Point mutations in a minibinder against ribonuclease VapC

The target is ribonuclease VapC, with the sequence: MSLVLDSSVALSWFFKDEQTEISRVLLERVAAEAAVVPSLWRYEIANALQTAIRRQRIDTAFRDRALTNLAALPIEIDPECDDQAWTASTTLAERHRLTVYDAAYLELAQRRSLPLATFDTDLIAAAGAEMVPLATM

The starting design, an 89-residue minibinder, has the sequence: SYEEEVREVLKAARRLVKSKKDKRRVRKLERYFNESMARKAGFTRLQLLKVLFKVARLALKIVKESGVSQEDVEEVRKLRRRFVEDVMF

Predicted structure:
């Protein structure tokens, strides 16, 4: 069964201090069963890698390799997320005191009836309140 | 190499599936893989990785759908996991 993939989980695959057994299991699951993400996910990944370059944690060769490796995984962009940005995602953001960016993942998981993979504690709590299953457990 | 790791996934799938139908599915996938590797010089790294991930995923899918034991499924899963981790880590 597919899952909704938060950018924090995908980023954990590239930083050794963030690689856990849970993050490895999620990588195997995504590679086997695919994942769905909002369109903003690509920008979040790119921005996090650019920030890491500015802080001299990685170089551009590492970024390019990470982006190519992610692009090879079966991660699909949901075509409906943008239509929800000013409606359902804004409502969830207000209800749970999330950014609209985080709420987009919750909205996608809810609309698709898919589990959510995230390490963000605020998003975990909101998923529990909305009865959205977590892929991390 | 990544090509060799995916070939090991395919070899395990071919060995473990039992029915003529499932053996035909694996042989069709092997043909796709071999034809793709013969043309790999014209691939970008992304195109190559997409083929490799696709073949490894479909090999595991065929084994899972073939009705073999969970132990046999797990053998193929471990080989595929090793390949995926070697690429990503």
């Amino acid at each position: 069964m597919s899952l909704v993939l938060d950018s924090s989980v995908a980023l954990s695959w590239f930083f050794k201090d963030e690689q856990t057994e849970i993050s490895r299991v999620l990588l195997e699951r995504v590679a086997a069963e695919a994942a769905v993400v909002p369109s903003l996910w690509r920008y979040e990944i790119a921005n996090a890698l650019q920030t890491a370059i500015r802080r001299q944690r990685i170089d551009t060769a590492f970024r390019d390799r990470a982006l190519t490796n992610l692009a090879a995984l079966p991660i699909e962009i949901d075509p409906e997320c943008d239509d929800q940005a000013w409606t359902a995602s804004t409502t969830l953001a207000e209800r749970h005191r999330l950014t609209v960016y985080d709420a987009a993942y919750l909205e996608l998981a809810q609309r698709r009836s898919l589990p959510l993979a995230t390490f963000d504690t605020d998003l975990i709590a909101a998923a529990g309140a909305e009865m959205v299953p977590l892929a991390t457990m | 190499s990544y090509e060799e790791e995916v070939r090991e996934v395919l070899k395990a799938a071919r060995r473990l599936v039992k029915s003529k139908k499932d053996k035909r599915r694996v042989r069709k996938l092997e043909r796709y893989f071999n034809e793709s590797m013969a043309r790999k010089a014209g691939f970008t790294r992304l195109q190559l990785l997409k083929v490799l991930f696709k073949v490894a995923r479909l090999a595991l899918k065929i084994v899972k759908e073939s009705g073999v034991s969970q132990e046999d499924v797990e053998e193929v899963r471990k080989l595929r996991r090793r390949f995926v981790e070697d690429v990503m880590f």

All structures here are computed, and every verdict on binding comes from a predicted interface rather than a measurement.

The first candidate carries Phe53Tyr, in the binder's third helix, and its predicted affinity is lower than that of the starting design. Either ring lies against Ala72 and Leu73 of the target, so the added hydroxyl may be poorly suited to this nonpolar patch. Other contacts shift too: the binder's Glu85 loses its salt bridge to target Arg24, and the binder's Arg45 comes close to the like charge of target Arg65. The starting design remains the incumbent, the best design so far and the basis for the next mutation.

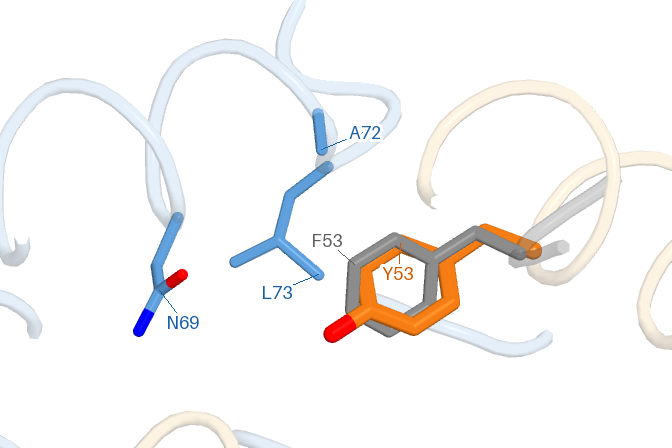
Phe53Tyr beside target Asn69, Ala72 and Leu73, with the old side chain in gray, the new one in orange and target residues in blue. Only one of the repeated predictions is pictured each time, with dashes for its possible hydrogen bonds; only those that persist from model to model count as bonds in the text.

With Glu85Phe, in the fourth helix, computed binding goes up. The glutamate forms a salt bridge with target Arg24, whereas the phenylalanine rests against both Arg24 and Leu27. Arginine has a hydrocarbon stem beneath its charged tip, and covering it together with a leucine is plausibly worth more than the ion pair. Nearby, the binder's Arg81 switches its salt bridge from target Glu21 to Glu28, while the binder's Arg80 loses its bridge to Glu28. This candidate becomes the incumbent.

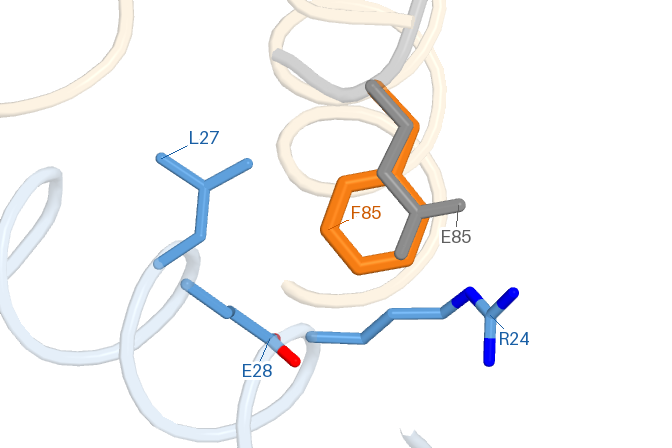
Glu85Phe with target Arg24, Leu27 and Glu28.

Arg31Gln, in the second helix, leaves predicted binding essentially unchanged. Neither side chain makes lasting contact with the target. A hydrogen bond from the binder's Arg80 to the backbone of target Ala31 disappears at no evident cost, and the mutation is not retained.

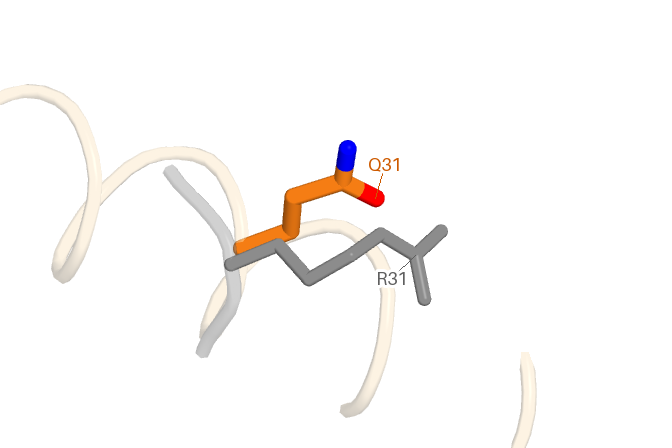
Arg31Gln, with no target residue close enough to be drawn.

The candidate bearing Phe85Ile is expected to be a much weaker binder than the incumbent. Where phenylalanine covers target Arg24 and Leu27, isoleucine only grazes Arg24. Hydrophobicity alone is evidently insufficient: a shorter side chain that branches close to the backbone seems unable to reach across this surface. Phe85 stays.

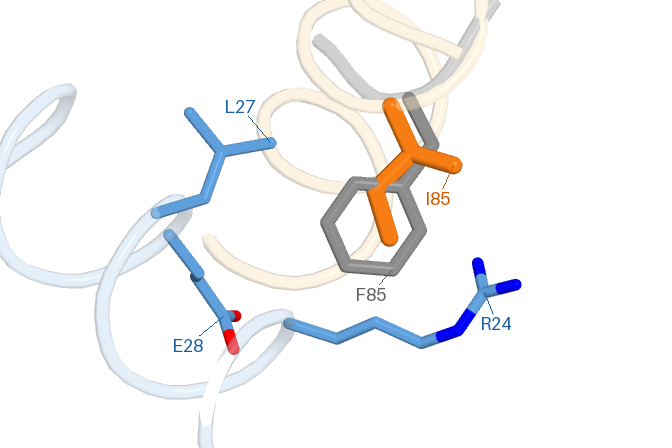
Phe85Ile with target Arg24, Leu27 and Glu28.

On introducing Leu49Gln into the third helix, the modelled interface deteriorates sharply. Leucine sits against target Ala72, and glutamine exchanges that contact for a hydrogen bond to target Asn69. A polar group must shed water to enter an interface, and the new bond probably cannot repay both that cost and the loss of leucine's nonpolar fit. The mutation is discarded.

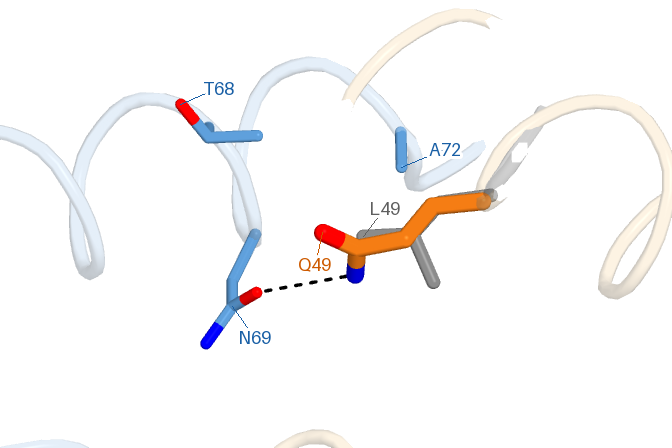
Leu49Gln with target Thr68, Asn69 and Ala72.

Glu35Asp, in the second helix, makes no appreciable difference to predicted affinity. It shortens an acidic side chain that has no steady partner on the target in either form. The hydrogen bond between the binder's Arg80 and the backbone of target Ala31 is again lost, which suggests that it contributes little. The incumbent stands.

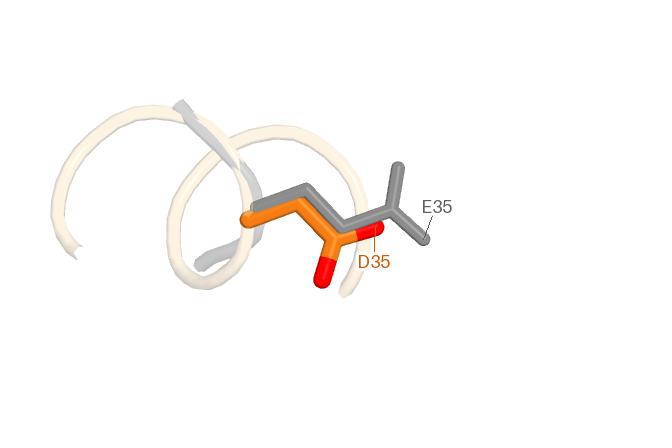
Glu35Asp, with no target residue near enough to appear.

Under Leu49Val, predicted binding is greatly reduced. Valine touches target Ala72 just as leucine does, so the contacts do not explain the loss. Taken with the glutamine result, it suggests that this position needs leucine's particular size and shape as well as its nonpolar character. Valine is also less favorable in a helix, which may contribute. Leu49 is kept.

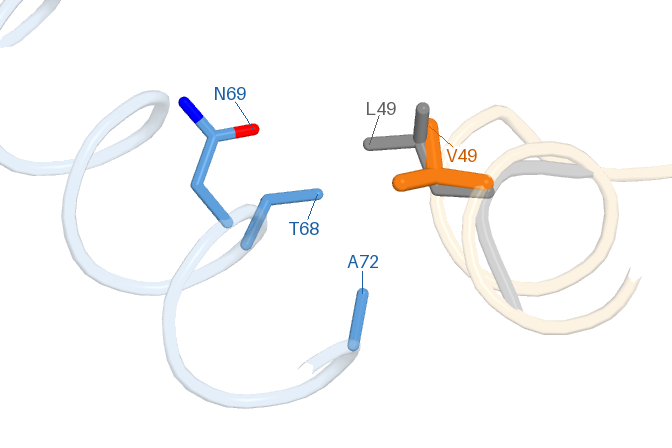
Leu49Val with target Thr68, Asn69 and Ala72.

Met88Phe, near the end of the fourth helix, gives a higher predicted affinity. Methionine lies among target Phe14, Leu27, Asn69 and Leu73, and phenylalanine preserves these contacts while also reaching Trp13. A broad, rigid ring probably fills this largely hydrophobic, partly aromatic site more completely than a flexible chain does. Elsewhere, the binder's Arg45 settles against target Thr68, and its Arg57 forms a hydrogen bond to the backbone of target Ala32. The mutation joins Phe85 in the new incumbent.

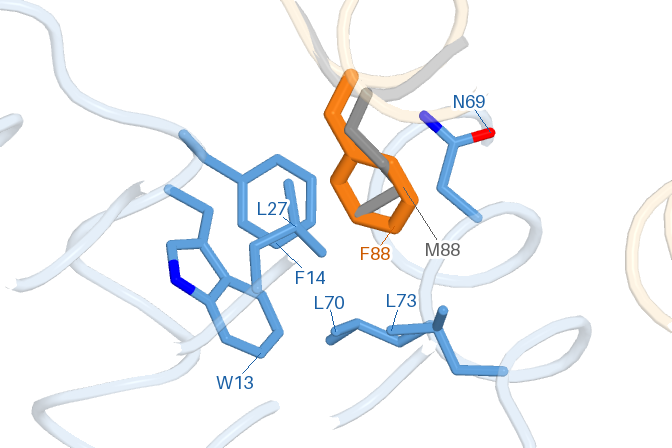
Met88Phe among target Trp13, Phe14, Leu27, Asn69, Leu70 and Leu73.

With Arg80His, also in the fourth helix, the modelled interface improves markedly. Arginine lies over target Ala31 and Ala32 and donates a hydrogen bond to the Ala31 backbone. Histidine gives up the bond but still covers both alanines, and a compact, mostly uncharged ring may suit their small methyl groups better than a long, charged chain.

The surrounding rearrangement may also matter. The binder's Phe53 now reaches target Ala31, and its Lys64 forms a salt bridge with target Glu33, while its Leu49 loses contact with target Ala72 and its Arg57 loses the bond to the Ala32 backbone. His80 is carried forward alongside Phe85 and Phe88.

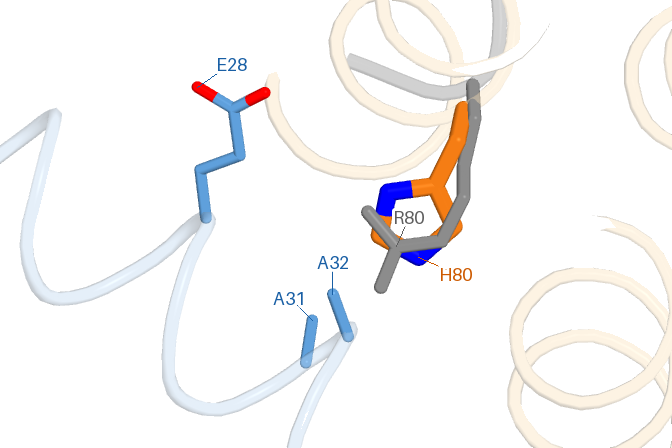
Arg80His with target Glu28, Ala31 and Ala32.

Computed binding holds about level with Arg45Glu, in the third helix. Arginine donates a hydrogen bond to target Asn69, whereas glutamate has no lasting partner, and the binder's Leu49 regains its contact with target Ala72. Since even a reversal of charge is tolerated, the bond to Asn69 appears dispensable. The incumbent is unchanged.

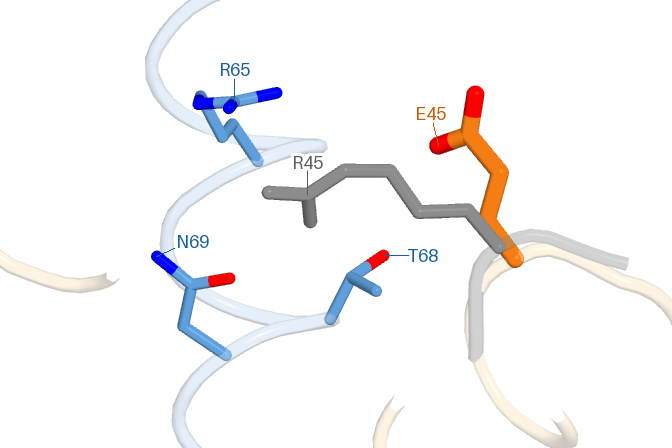
Arg45Glu with target Arg65, Thr68 and Asn69.

Further along the same helix, Leu60Tyr yields a candidate expected to bind about as well as the incumbent. Leucine only brushes target Ala32, while the larger tyrosine lies properly against it, and the binder's Arg77 gains contact and a salt bridge with target Glu28. These additions bring no clear predicted benefit, perhaps because they remain exposed to solvent, and the mutation is set aside.

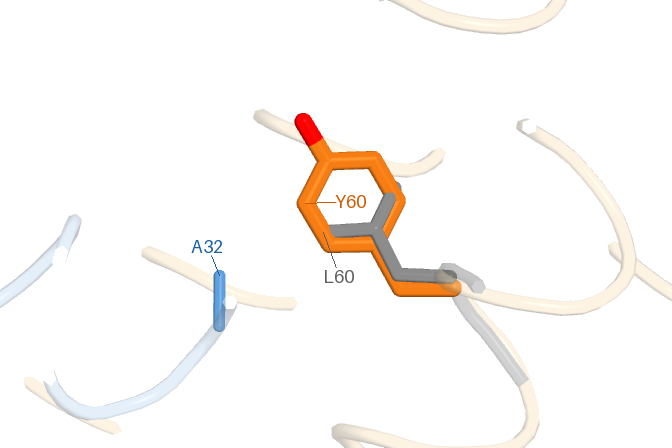
Leu60Tyr with target Ala32.

His80Glu makes computed binding go down. The histidine's contacts with target Ala31 and Ala32 are lost, and the new carboxylate sits close to target Glu28. Repulsion between like charges, together with the uncovering of the alanines, is the likely cause. His80 remains in place.

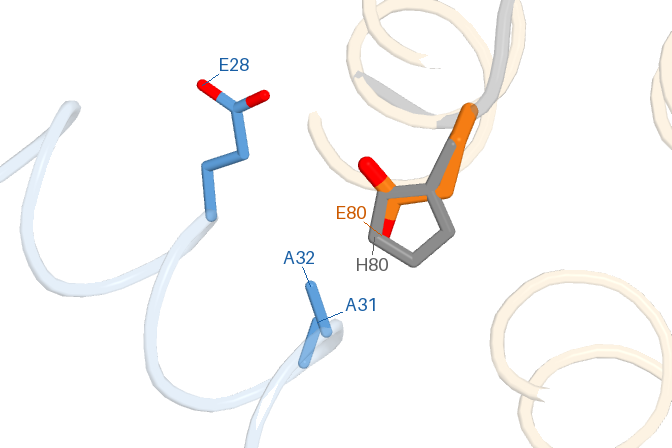
His80Glu with target Glu28, Ala31 and Ala32.

For Ala41Glu, in the second helix, predicted affinity is about the same as before. Neither residue engages the target in a sustained way, so the added charge has no evident partner to attract or repel. Like the earlier mutations in this helix, it is not adopted.

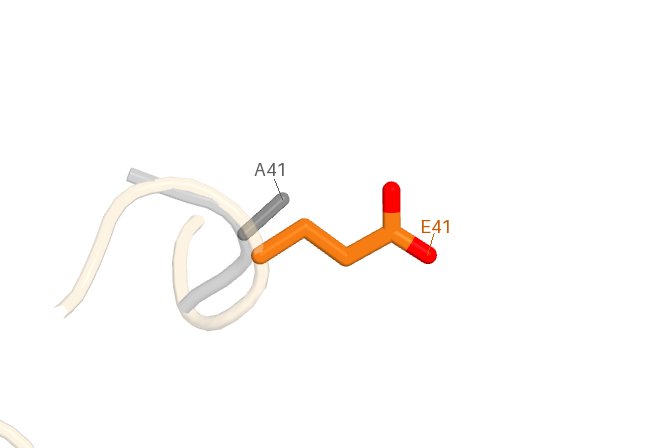
Ala41Glu, with no target residue within drawing range.

The modelled interface neither improves nor deteriorates noticeably with Phe53Met. Phenylalanine touches target Ala31, Ala72 and Leu73, and methionine retains Ala72 and Leu73. An aromatic ring therefore seems unnecessary here. Although tyrosine was tried in an earlier background, the comparison suggests that the site prefers a large side chain without a polar tip. The incumbent keeps Phe53.

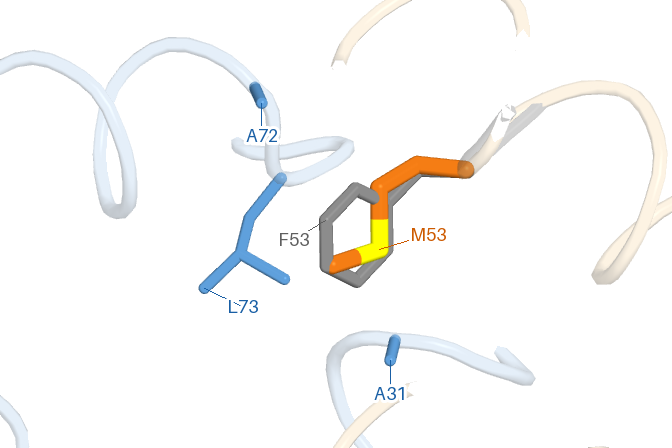
Phe53Met with target Ala31, Ala72 and Leu73.

Phe85Tyr leaves computed binding much where it is. In the incumbent, phenylalanine spans target Arg24, Leu27 and Glu28. Tyrosine stays against Arg24 and adds a hydrogen bond to its backbone, but loses the contacts with Leu27 and Glu28. The gain and the losses may roughly cancel, and the candidate is not taken forward.

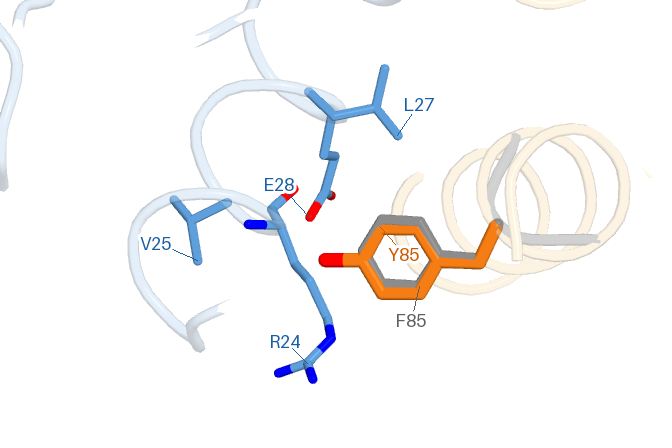
Phe85Tyr with target Arg24, Val25, Leu27 and Glu28.

At the same position, Phe85Met produces no clear change in predicted affinity. Methionine reproduces the ring's contacts with target Arg24, Leu27 and Glu28, and the binder's Arg77 gains a salt bridge to Glu28. Set beside the isoleucine result, this suggests that the position depends on a largely nonpolar side chain with sufficient reach, whether aromatic or not. Phe85 is retained.

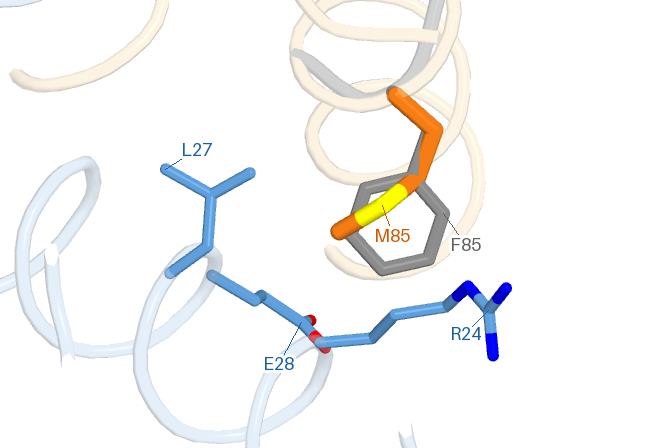
Phe85Met with target Arg24, Leu27 and Glu28.

The Arg45Leu candidate is expected to be neither a stronger nor a weaker binder. The hydrogen bond to target Asn69 gives way to nonpolar contact with target Arg65 and Thr68. Positive, negative and hydrophobic residues thus perform alike at position 45, which appears to contribute little despite bordering the target. The incumbent keeps its arginine.

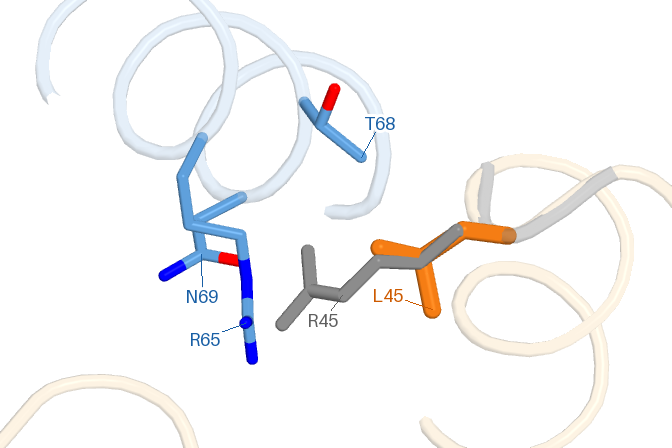
Arg45Leu with target Arg65, Thr68 and Asn69.

With His80Phe, predicted binding is effectively unchanged. Phenylalanine covers target Ala31 and Ala32 as histidine does and also touches Glu28, which gains a contact with the binder's Arg77 and loses one with its Phe85. Because a ring without nitrogen serves equally well, histidine's advantage over arginine and glutamate probably comes from its flat shape and lack of a full charge. His80 is kept.

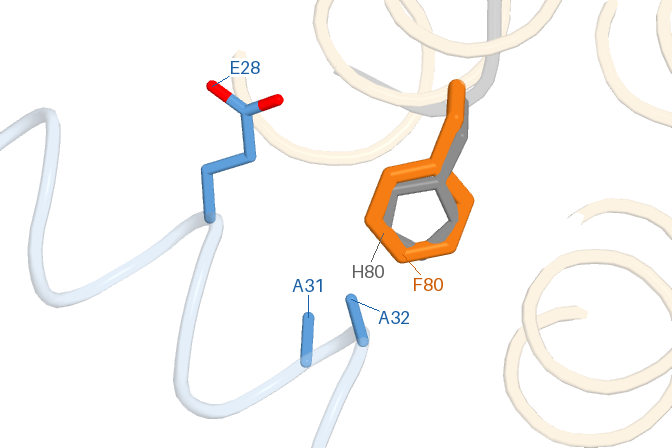
His80Phe with target Glu28, Ala31 and Ala32.

The best design overall combines Glu85Phe, Met88Phe and Arg80His, all in the fourth helix. Its interface is predicted with confidence, and it is expected to be a much stronger binder than the starting design. Its sequence is: SYEEEVREVLKAARRLVKSKKDKRRVRKLERYFNESMARKAGFTRLQLLKVLFKVARLALKIVKESGVSQEDVEEVRKLHRRFVFDVFF

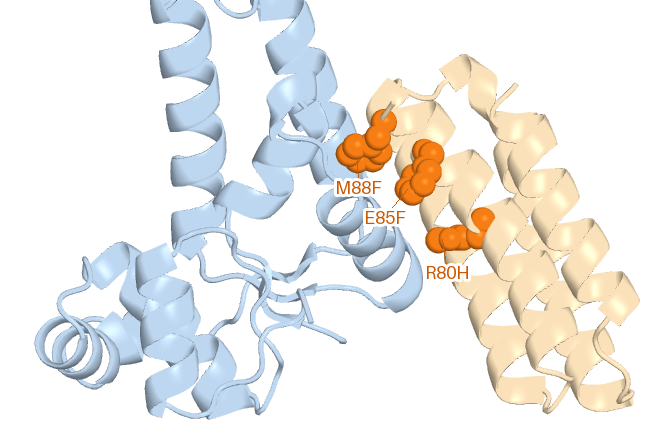
The final complex, with the target in pale blue, the binder in pale orange and the side chains that differ from the starting design as orange spheres.

Against this face of VapC, the predictions favor broad, mostly nonpolar side chains along the binder's fourth helix. Position 88 does better with phenylalanine than methionine in the site formed by target Trp13, Phe14, Leu27, Asn69 and Leu73. Position 85 needs enough reach to cover target Arg24, preferably with Leu27, which phenylalanine, methionine or tyrosine can supply. Position 80 favors a histidine or phenylalanine ring over target Ala31 and Ala32.

On the third helix, the predictions favor phenylalanine or methionine at position 53, facing target Ala72 and Leu73, and leucine at position 49, even though Leu49 has no steady target contact in the final model. The binder's Leu46, Val84 and Phe89 add further nonpolar contact, and its Lys64 and Arg81 pair with target Glu33 and Glu28 respectively, but none of these was varied, so their importance is untested.

The predictions argue against glutamate at position 80 near target Glu28, against isoleucine or glutamate at 85, against tyrosine at 53, and against valine or glutamine at 49. The mutations tried at binder positions 31, 35, 41, 45 and 60 make little difference. Overall, computed binding rewards a close fit to the target's nonpolar surfaces more reliably than it rewards an extra hydrogen bond or salt bridge.